Reading a nanobody interface on RsfS

The surface this nanobody covers on RsfS, the ribosomal silencing factor from Bacillota, is a stretch of beta sheet bordered by loops and a helical segment. It offers aromatic and aliphatic side chains with a few acidic ones among them. Every structure and outcome here is computed, and none has been tested in the laboratory.

Target: MTQVHNNLPEWVAEAASDKKARDIVIMDMQGISMVTDYFVICSANSTTQVQAIAEHMEEKMRERGIKTYHREGYREARWILIDFGTCIAHIFVEEDRRFYNLERLWNDAAQRVYEA

Starting nanobody: QVQLQESGGGLVQAGGSLRLSCAASGRTFIINGMGWFRQAPGKEREFVATIRLSSGTTYYTDSVKGRFTISRDNAKNTVYLQMNSLKPDDTAVYYCAAQLEKGAPPPFSLFYQYWGQGTQVTVSS

This is the structural model for those sequences.
Amino acid sequence: MTQVHNNLPEWVAEAASDKKARDIVIMDMQGISMVTDYFVICSANSTTQVQAIAEHMEEKMRERGIKTYHREGYREARWILIDFGTCIAHIFVEEDRRFYNLERLWNDAAQRVYEA
Amino acid sequence: QVQLQESGGGLVQAGGSLRLSCAASGRTFIINGMGWFRQAPGKEREFVATIRLSSGTTYYTDSVKGRFTISRDNAKNTVYLQMNSLKPDDTAVYYCAAQLEKGAPPPFSLFYQYWGQGTQVTVSS
Repeated sequence: MTQVHNNLPEWVAEAASDKKARDIVIMDMQGISMVTDYFVICSANSTTQVQAIAEHMEEKMRERGIKTYHREGYREARWILIDFGTCIAHIFVEEDRRFYNLERLWNDAAQRVYEA
Repeated sequence: QVQLQESGGGLVQAGGSLRLSCAASGRTFIINGMGWFRQAPGKEREFVATIRLSSGTTYYTDSVKGRFTISRDNAKNTVYLQMNSLKPDDTAVYYCAAQLEKGAPPPFSLFYQYWGQGTQVTVSS
């Protein structure tokens, strides 16, 4: 058994991979964050690609009947947040990912690299 | 259970300065970050600045860098926003907000658990 009741972060990560997002990481935030169960963190080389990844994630989740509850940062697209409920996607330009370094700040969370 | 009280808003001419204060009170929780958002009429609430209370690390939205400075007084559970070189575009209701989670993302309102009622800042020409 590879995971229990937890296809949403995999689907979000797959959507990121479809648009060539880099360094896709799934973080298990259960018991750690008050806000959600999972983060999916990825990056891209340009704000245009960040927006394309975000749009593709929303499209693929919509096809599965999964609602976007909230989206922030789309206009500037240096860091877009998409709230899918039990999973929050974080899509960065590389520079901002390194600066904010959520993986280090949340190092108590189990983390794994998504590989397509 | 945490209450946030803003003060220092008002009317100021373009080029002027204001200092906002936000005092946290109520039940004792560990607050890991405090910051400011603003909302102009007809616009979405936007991130302005946040400070990590333990480290003093600061984060700013690009449009206020070099003009606004966030600072803290941990003994008083208070943060300050010094706003210099004010522009009419800075006109908004300014909200203080608090993050309980260590490492919470600074720019996103979703990660702030407590909010003040807001203080009006109006910048006239």

Residues are numbered sequentially along each chain, not by an antibody scheme. The binder's CDR3 loop lies across the target's sheet and reaches the neighboring loops, while its CDR2 meets the helical segment. Substitutions are always in the binder. Each mutant is built on and compared with the reference, the best design so far, which at first is the starting nanobody.

What does E101K do in CDR3? It is strongly disfavored by the calculation. The glutamate hydrogen-bonds to the target's S33 and M34 backbone and rests against both residues and W106. With lysine, the model finds no reliable placement for the binder. An amine probably cannot replace a carboxylate that accepts hydrogen bonds from this loop.

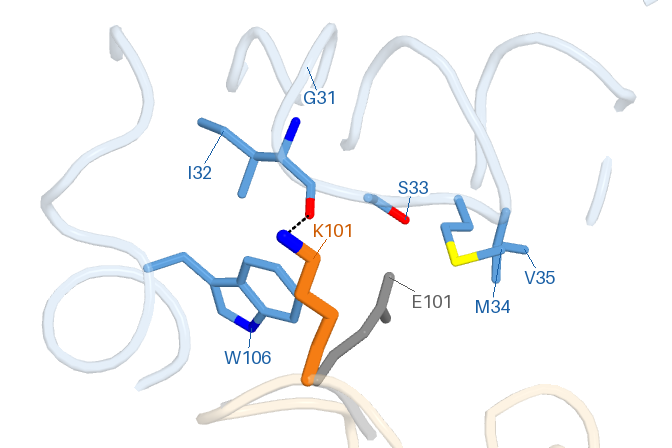
E101K beside target S33, M34 and W106, with the old side chain gray, the new one orange and target residues blue, as in all close-ups. These views use one predicted model apiece and draw its polar contacts as dashes; only those that persist from model to model count as bonds in the text.

How does R52H/F108W fare, spanning CDR2 and CDR3? It is a far poorer predicted binder. The binder's R52 only grazes target L105, whereas its F108 sits against target E72, W79 and L81. The mutant has no dependable modelled position. Tryptophan may be too bulky for that site, but the two substitutions cannot be judged separately.

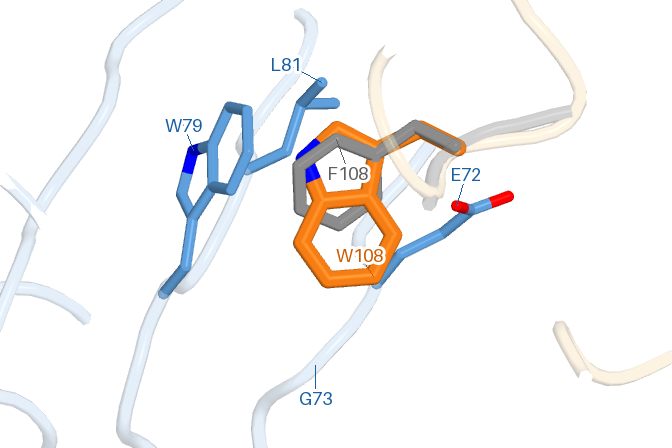
F108W with target E72, G73, W79 and L81.

What about Y59W/F108I? This pair is much less likely to bind, by the model, which again settles on no clear arrangement. In the reference, CDR2 residue Y59 lies against target F99 and Y100. Enlarging that ring while trading the binder's flat F108 for a branched side chain disturbs two separate patches, and either could be responsible.

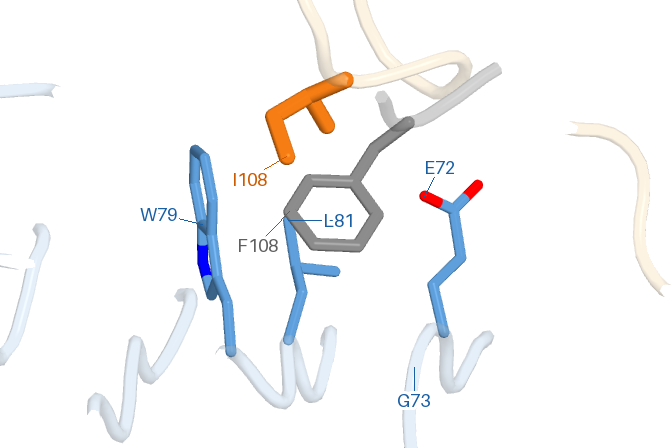
F108I with target E72, G73, W79 and L81.

What happens when E101D keeps the charge but shortens the side chain? It is predicted to weaken binding. Aspartate retains the hydrogen bonds to target S33 and the M34 backbone but no longer reaches target W106. Binder Q113 also leaves target M34, and the salt bridge from binder D62 to target R78 goes. Together with the lysine result, this suggests that both charge and length matter.

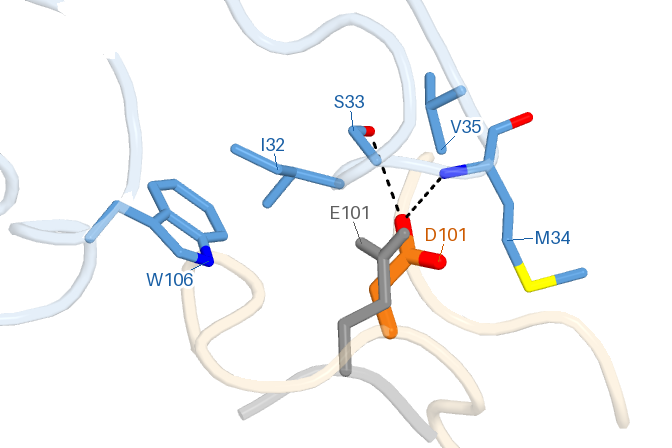
E101D with target S33, M34, V35 and W106.

What comes of adding a methyl group in CDR3 with S109T? The substitution is favored by the calculation. Threonine keeps serine's backbone and side-chain hydrogen bonds to target E72 and now packs against it too, which plausibly explains the gain. The salt bridge from binder D62 to target R78 disappears, so it seems dispensable. This mutant becomes the reference.

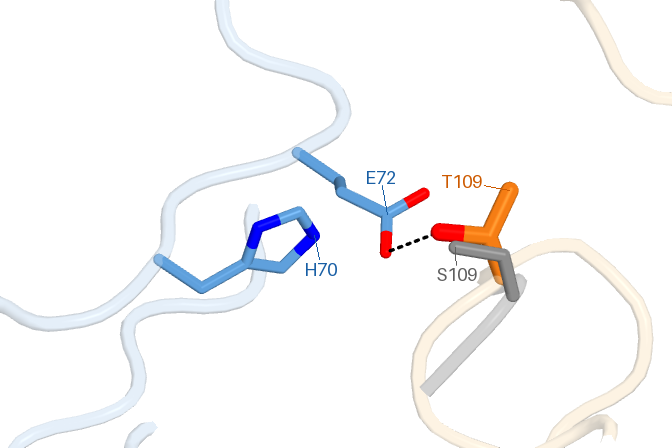
S109T next to target H70 and E72.

How does Y59D play out against the target's helix? It is expected to hurt badly. Tyrosine covers target F99 and Y100, while aspartate hardly reaches Y100. In CDR3, G103, P105 and P106 also lose their respective contacts with target W106, W79 and Y100. A small charged group seems a poor partner for an aromatic patch, and the disturbance spreads.

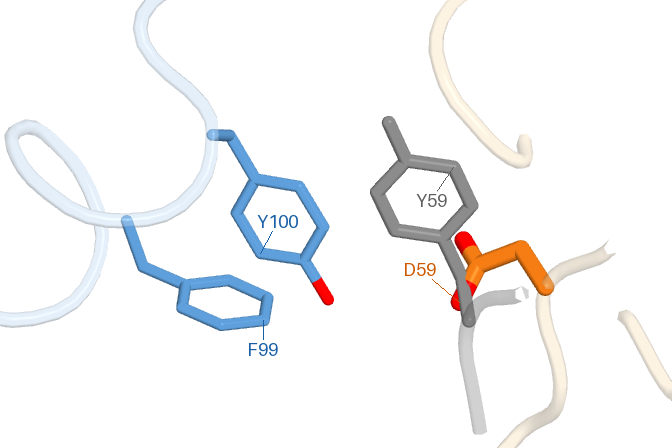
Y59D with target F99 and Y100.

What is the effect of P106Y, in the proline run of CDR3? The mutant is a poorer predicted binder. Proline nestles against target W79 and Y100. Tyrosine keeps W79, exchanges Y100 for L102 and hydrogen-bonds to target W106, which binder K102 now also touches. However, binder G103 loses its hydrogen bond to W106 and binder P105 leaves target W79. The new contacts apparently do not repay the disruption of the loop.

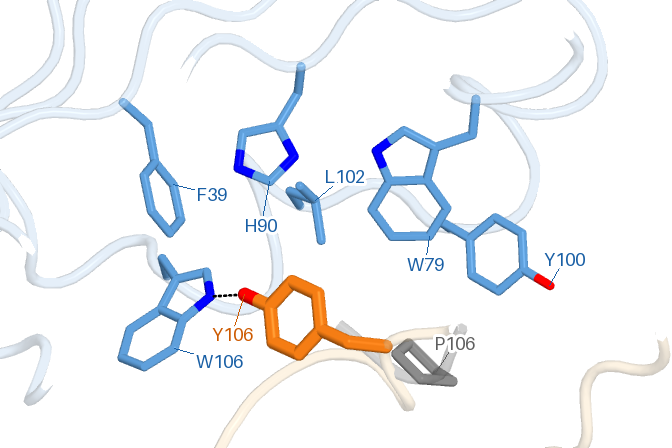
P106Y among target W79, Y100, L102 and W106.

Where does Y59H leave the design? The calculation disfavors it heavily. Histidine still lies against target Y100 but loses target F99. Being a ring is apparently not enough: as with aspartate, a smaller, more polar side chain fails to span both aromatic partners.

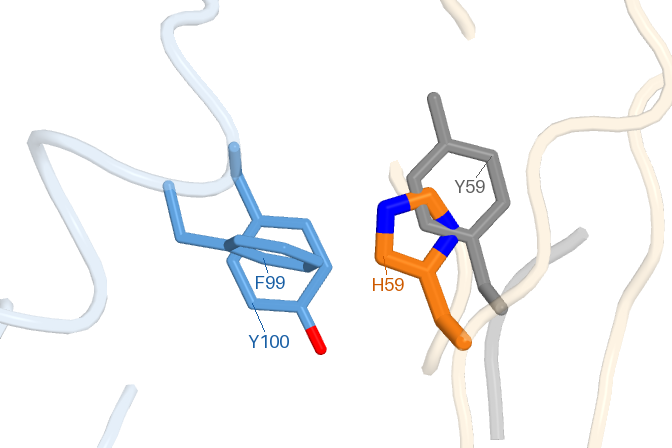
Y59H with target F99 and Y100.

What does L110M change over the sheet? It makes the nanobody less likely to bind, by the model. In the reference, this CDR3 leucine touches target V35, L81 and D83, and its backbone hydrogen-bonds to target E72. Methionine keeps L81 and D83 and reaches target I88, but gives up V35 and the hydrogen bond. Those two links may be worth more than the added hydrophobic contact.

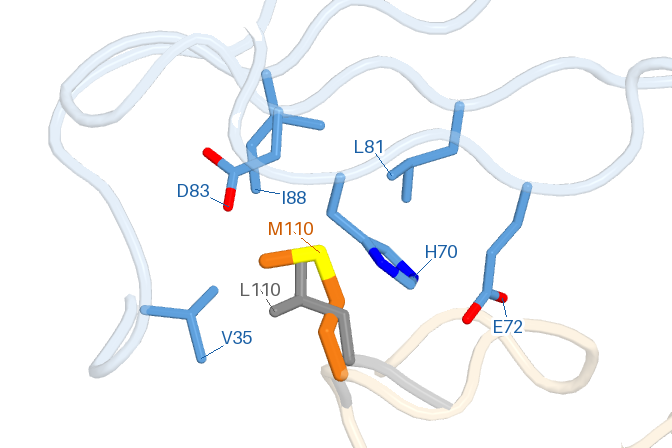
L110M with target V35, E72, L81, D83 and I88.

How is G103A received in CDR3? It is expected to hurt. Alanine preserves glycine's backbone hydrogen bond to target W106 and adds packing against target L105 and W106, so the contacts do not explain the result. Perhaps the loop needs a backbone shape that glycine adopts more easily.

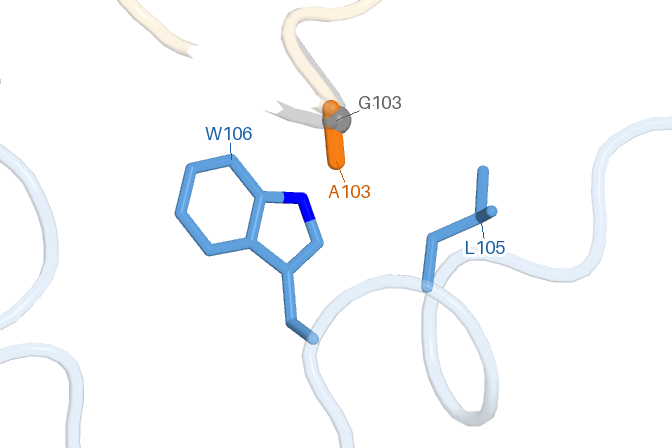
G103A beside target L105 and W106.

What follows from F108Y/L110V? Binding is predicted to weaken greatly. Tyrosine keeps the phenylalanine's partners, adds target G73 and hydrogen-bonds to the backbone of target W79. Valine holds target L81 and the E72 hydrogen bond but loses V35 and D83. Despite some new CDR3 contacts, binder Y59 leaves target F99 and Y100, and binder P106 leaves W79. The binder seems to shift, though neither substitution can be singled out.

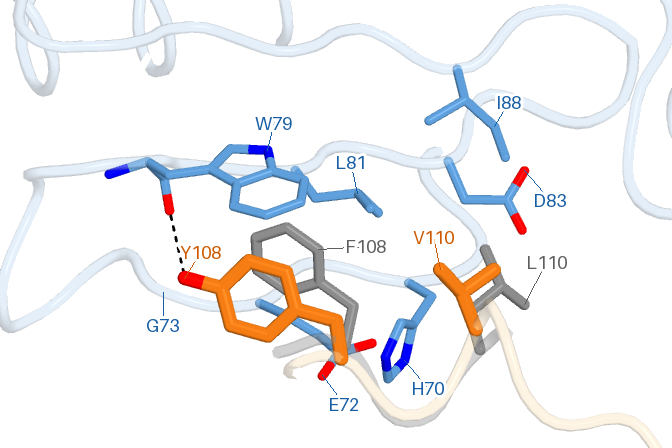
F108Y/L110V with target E72, G73, W79, L81 and D83.

What does the model make of P107E? It rates this mutant a much poorer predicted binder and cannot place it with confidence. The CDR3 proline rests on target W79. Glutamate puts a charge near that indole ring and removes a backbone constraint, and either change could unsettle the loop.

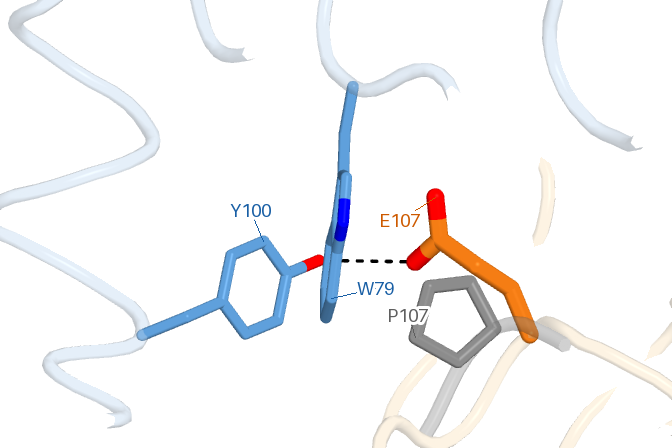
P107E with target W79 and Y100.

How does a larger ring, F111W, sit on the sheet? It is disfavored by the calculation. This CDR3 phenylalanine contacts target V35, F39 and L81, and tryptophan extends that reach to I88 and H90. Next door, though, binder L110 loses target L81 and its backbone hydrogen bond to E72. The extra bulk probably displaces its neighbor.

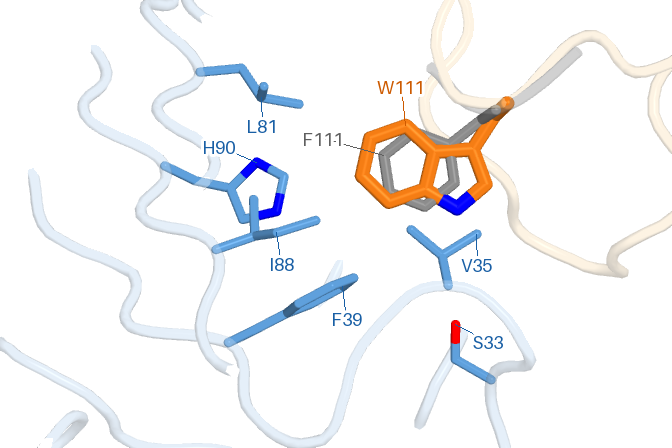
F111W among target V35, F39, L81, I88 and H90.

What about an aliphatic side chain in the proline run, P106L? It is expected to hurt severely. Leucine abandons target W79 and Y100 and only brushes L102. Binder A104 picks up target L105, but binder Y59 loses target F99, and binder E101 and G103 both lose their links to target W106. With tyrosine also disfavored, proline's compact, rigid ring looks more important than hydrophobicity alone.

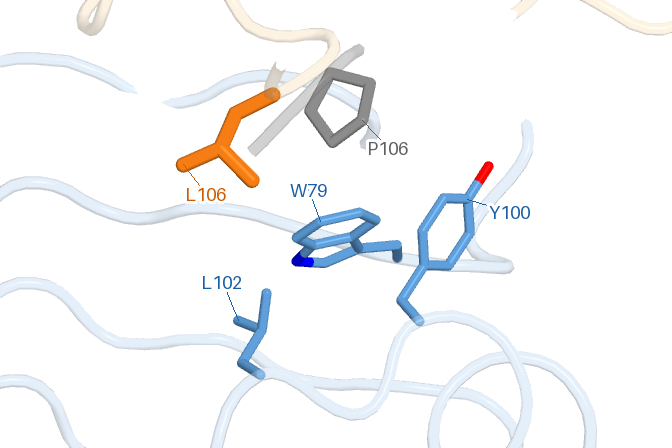
P106L with target W79, Y100 and L102.

What results from I30S/K102D, in CDR1 and CDR3? The pair is predicted to strengthen binding. Position 30 has no lasting contact with the target in either form, and position 102 only skims target W106 as lysine or aspartate. The contacts therefore offer no explanation, and the credit cannot be divided. Both substitutions are carried into the new reference.

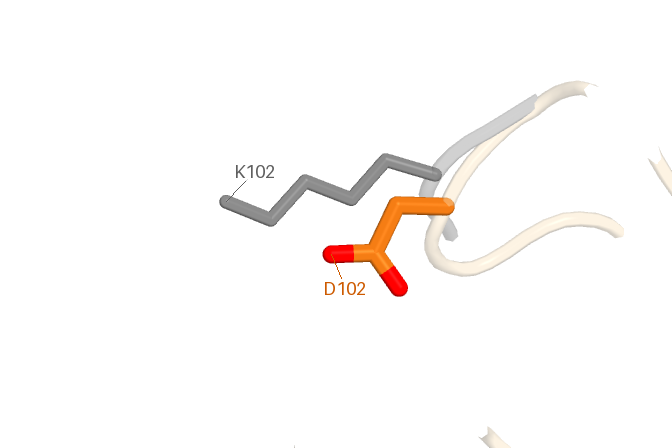
K102D, with no target residue near enough to be drawn.

What does a hydroxyl do in F111Y? The mutant is less likely to bind, by the model. Tyrosine keeps target V35 and L81 and hydrogen-bonds to H90, which binder P105 now touches as well. But it loses target F39, and binder L110 comes away from target V35 and D83. As with tryptophan, enlarging the ring seems to cost the neighboring residue its fit.

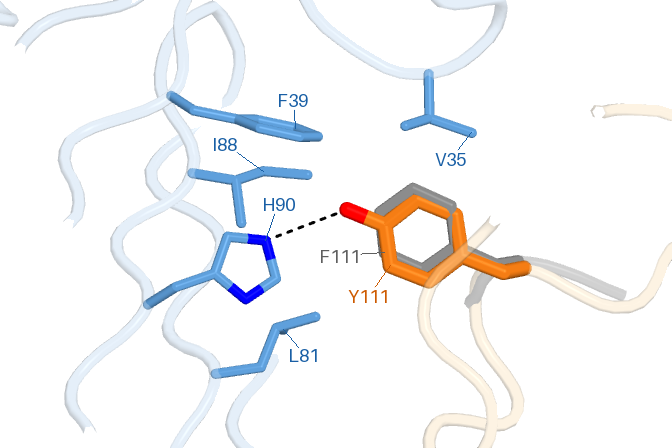
F111Y among target V35, F39, L81, I88 and H90.

How does N32H/L110R compare? It is a better predicted binder. CDR1 position 32 makes no sustained target contact before or after. At 110, arginine gives up leucine's packing on target L81 and I88 but forms a salt bridge with D83 and a hydrogen bond to the V35 backbone. Unlike methionine, it keeps both the V35 packing and the backbone bond to E72. This makes arginine the likelier cause, although it is not tested alone. The pair joins the reference.

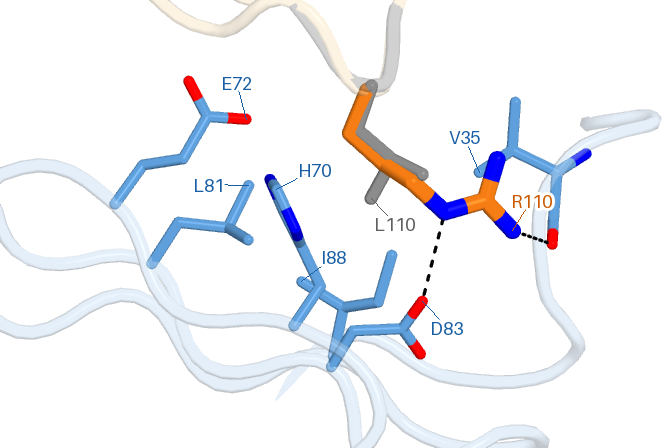
L110R with target V35, E72, L81, D83 and I88.

And what of P105Y/R110P, both in CDR3? The calculation strongly disfavors the pair and yields no trustworthy complex. In the reference, binder P105 lies against target W79 and L102, where tyrosine may not fit. Proline at 110 can form neither arginine's salt bridge with target D83 nor a hydrogen bond from its backbone nitrogen. Either substitution could account for the outcome.

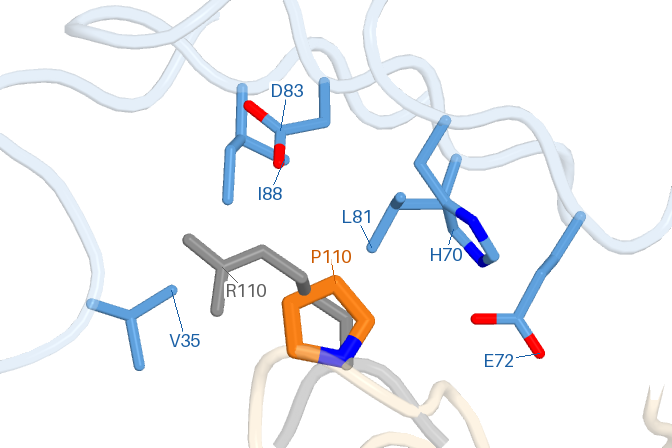
R110P with target V35, E72, L81 and D83.

The best design overall carries I30S/N32H/K102D/S109T/L110R. It is a far better predicted binder than the starting nanobody, and its interface is modelled with confidence, although binder D62 sits near the like-charged target E76.

Its sequence: QVQLQESGGGLVQAGGSLRLSCAASGRTFSIHGMGWFRQAPGKEREFVATIRLSSGTTYYTDSVKGRFTISRDNAKNTVYLQMNSLKPDDTAVYYCAAQLEDGAPPPFTRFYQYWGQGTQVTVSS

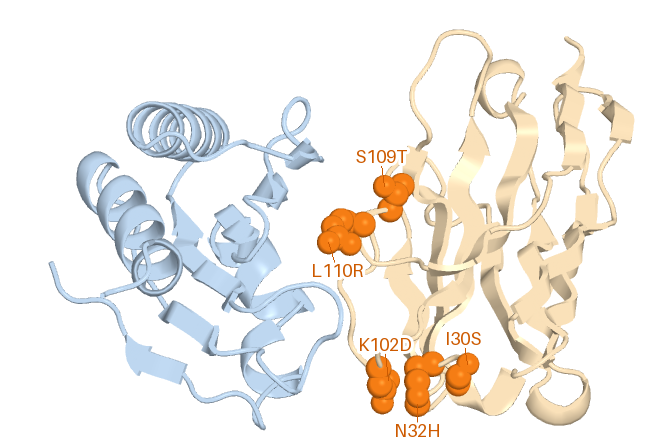
The whole final complex, with the target pale blue, the binder pale orange and side chains that differ from the start as orange spheres.

The predictions favor a binder that covers this target's hydrophobic surface with closely fitting rings. These are tyrosine at 59 across target F99 and Y100, prolines at 105 to 107 around target W79, and phenylalanine at 111 over target V35, F39 and L81. Phenylalanine at 108, against target W79 and L81, also looks worth keeping, though positions 105 and 108 are changed only in pairs.

Around that core, they favor glutamate at 101 for target S33, M34 and W106, glycine at 103 beside W106, threonine at 109 for target E72, and probably arginine at 110 for target D83 and V35. They argue against shortening or reversing the charge of 101, putting smaller polar residues at 59, replacing the prolines at 106 or 107, and adding bulk at 103 or 111. On this surface, an extra contact seems to be worth little if it costs the neighboring residues their hold on the target.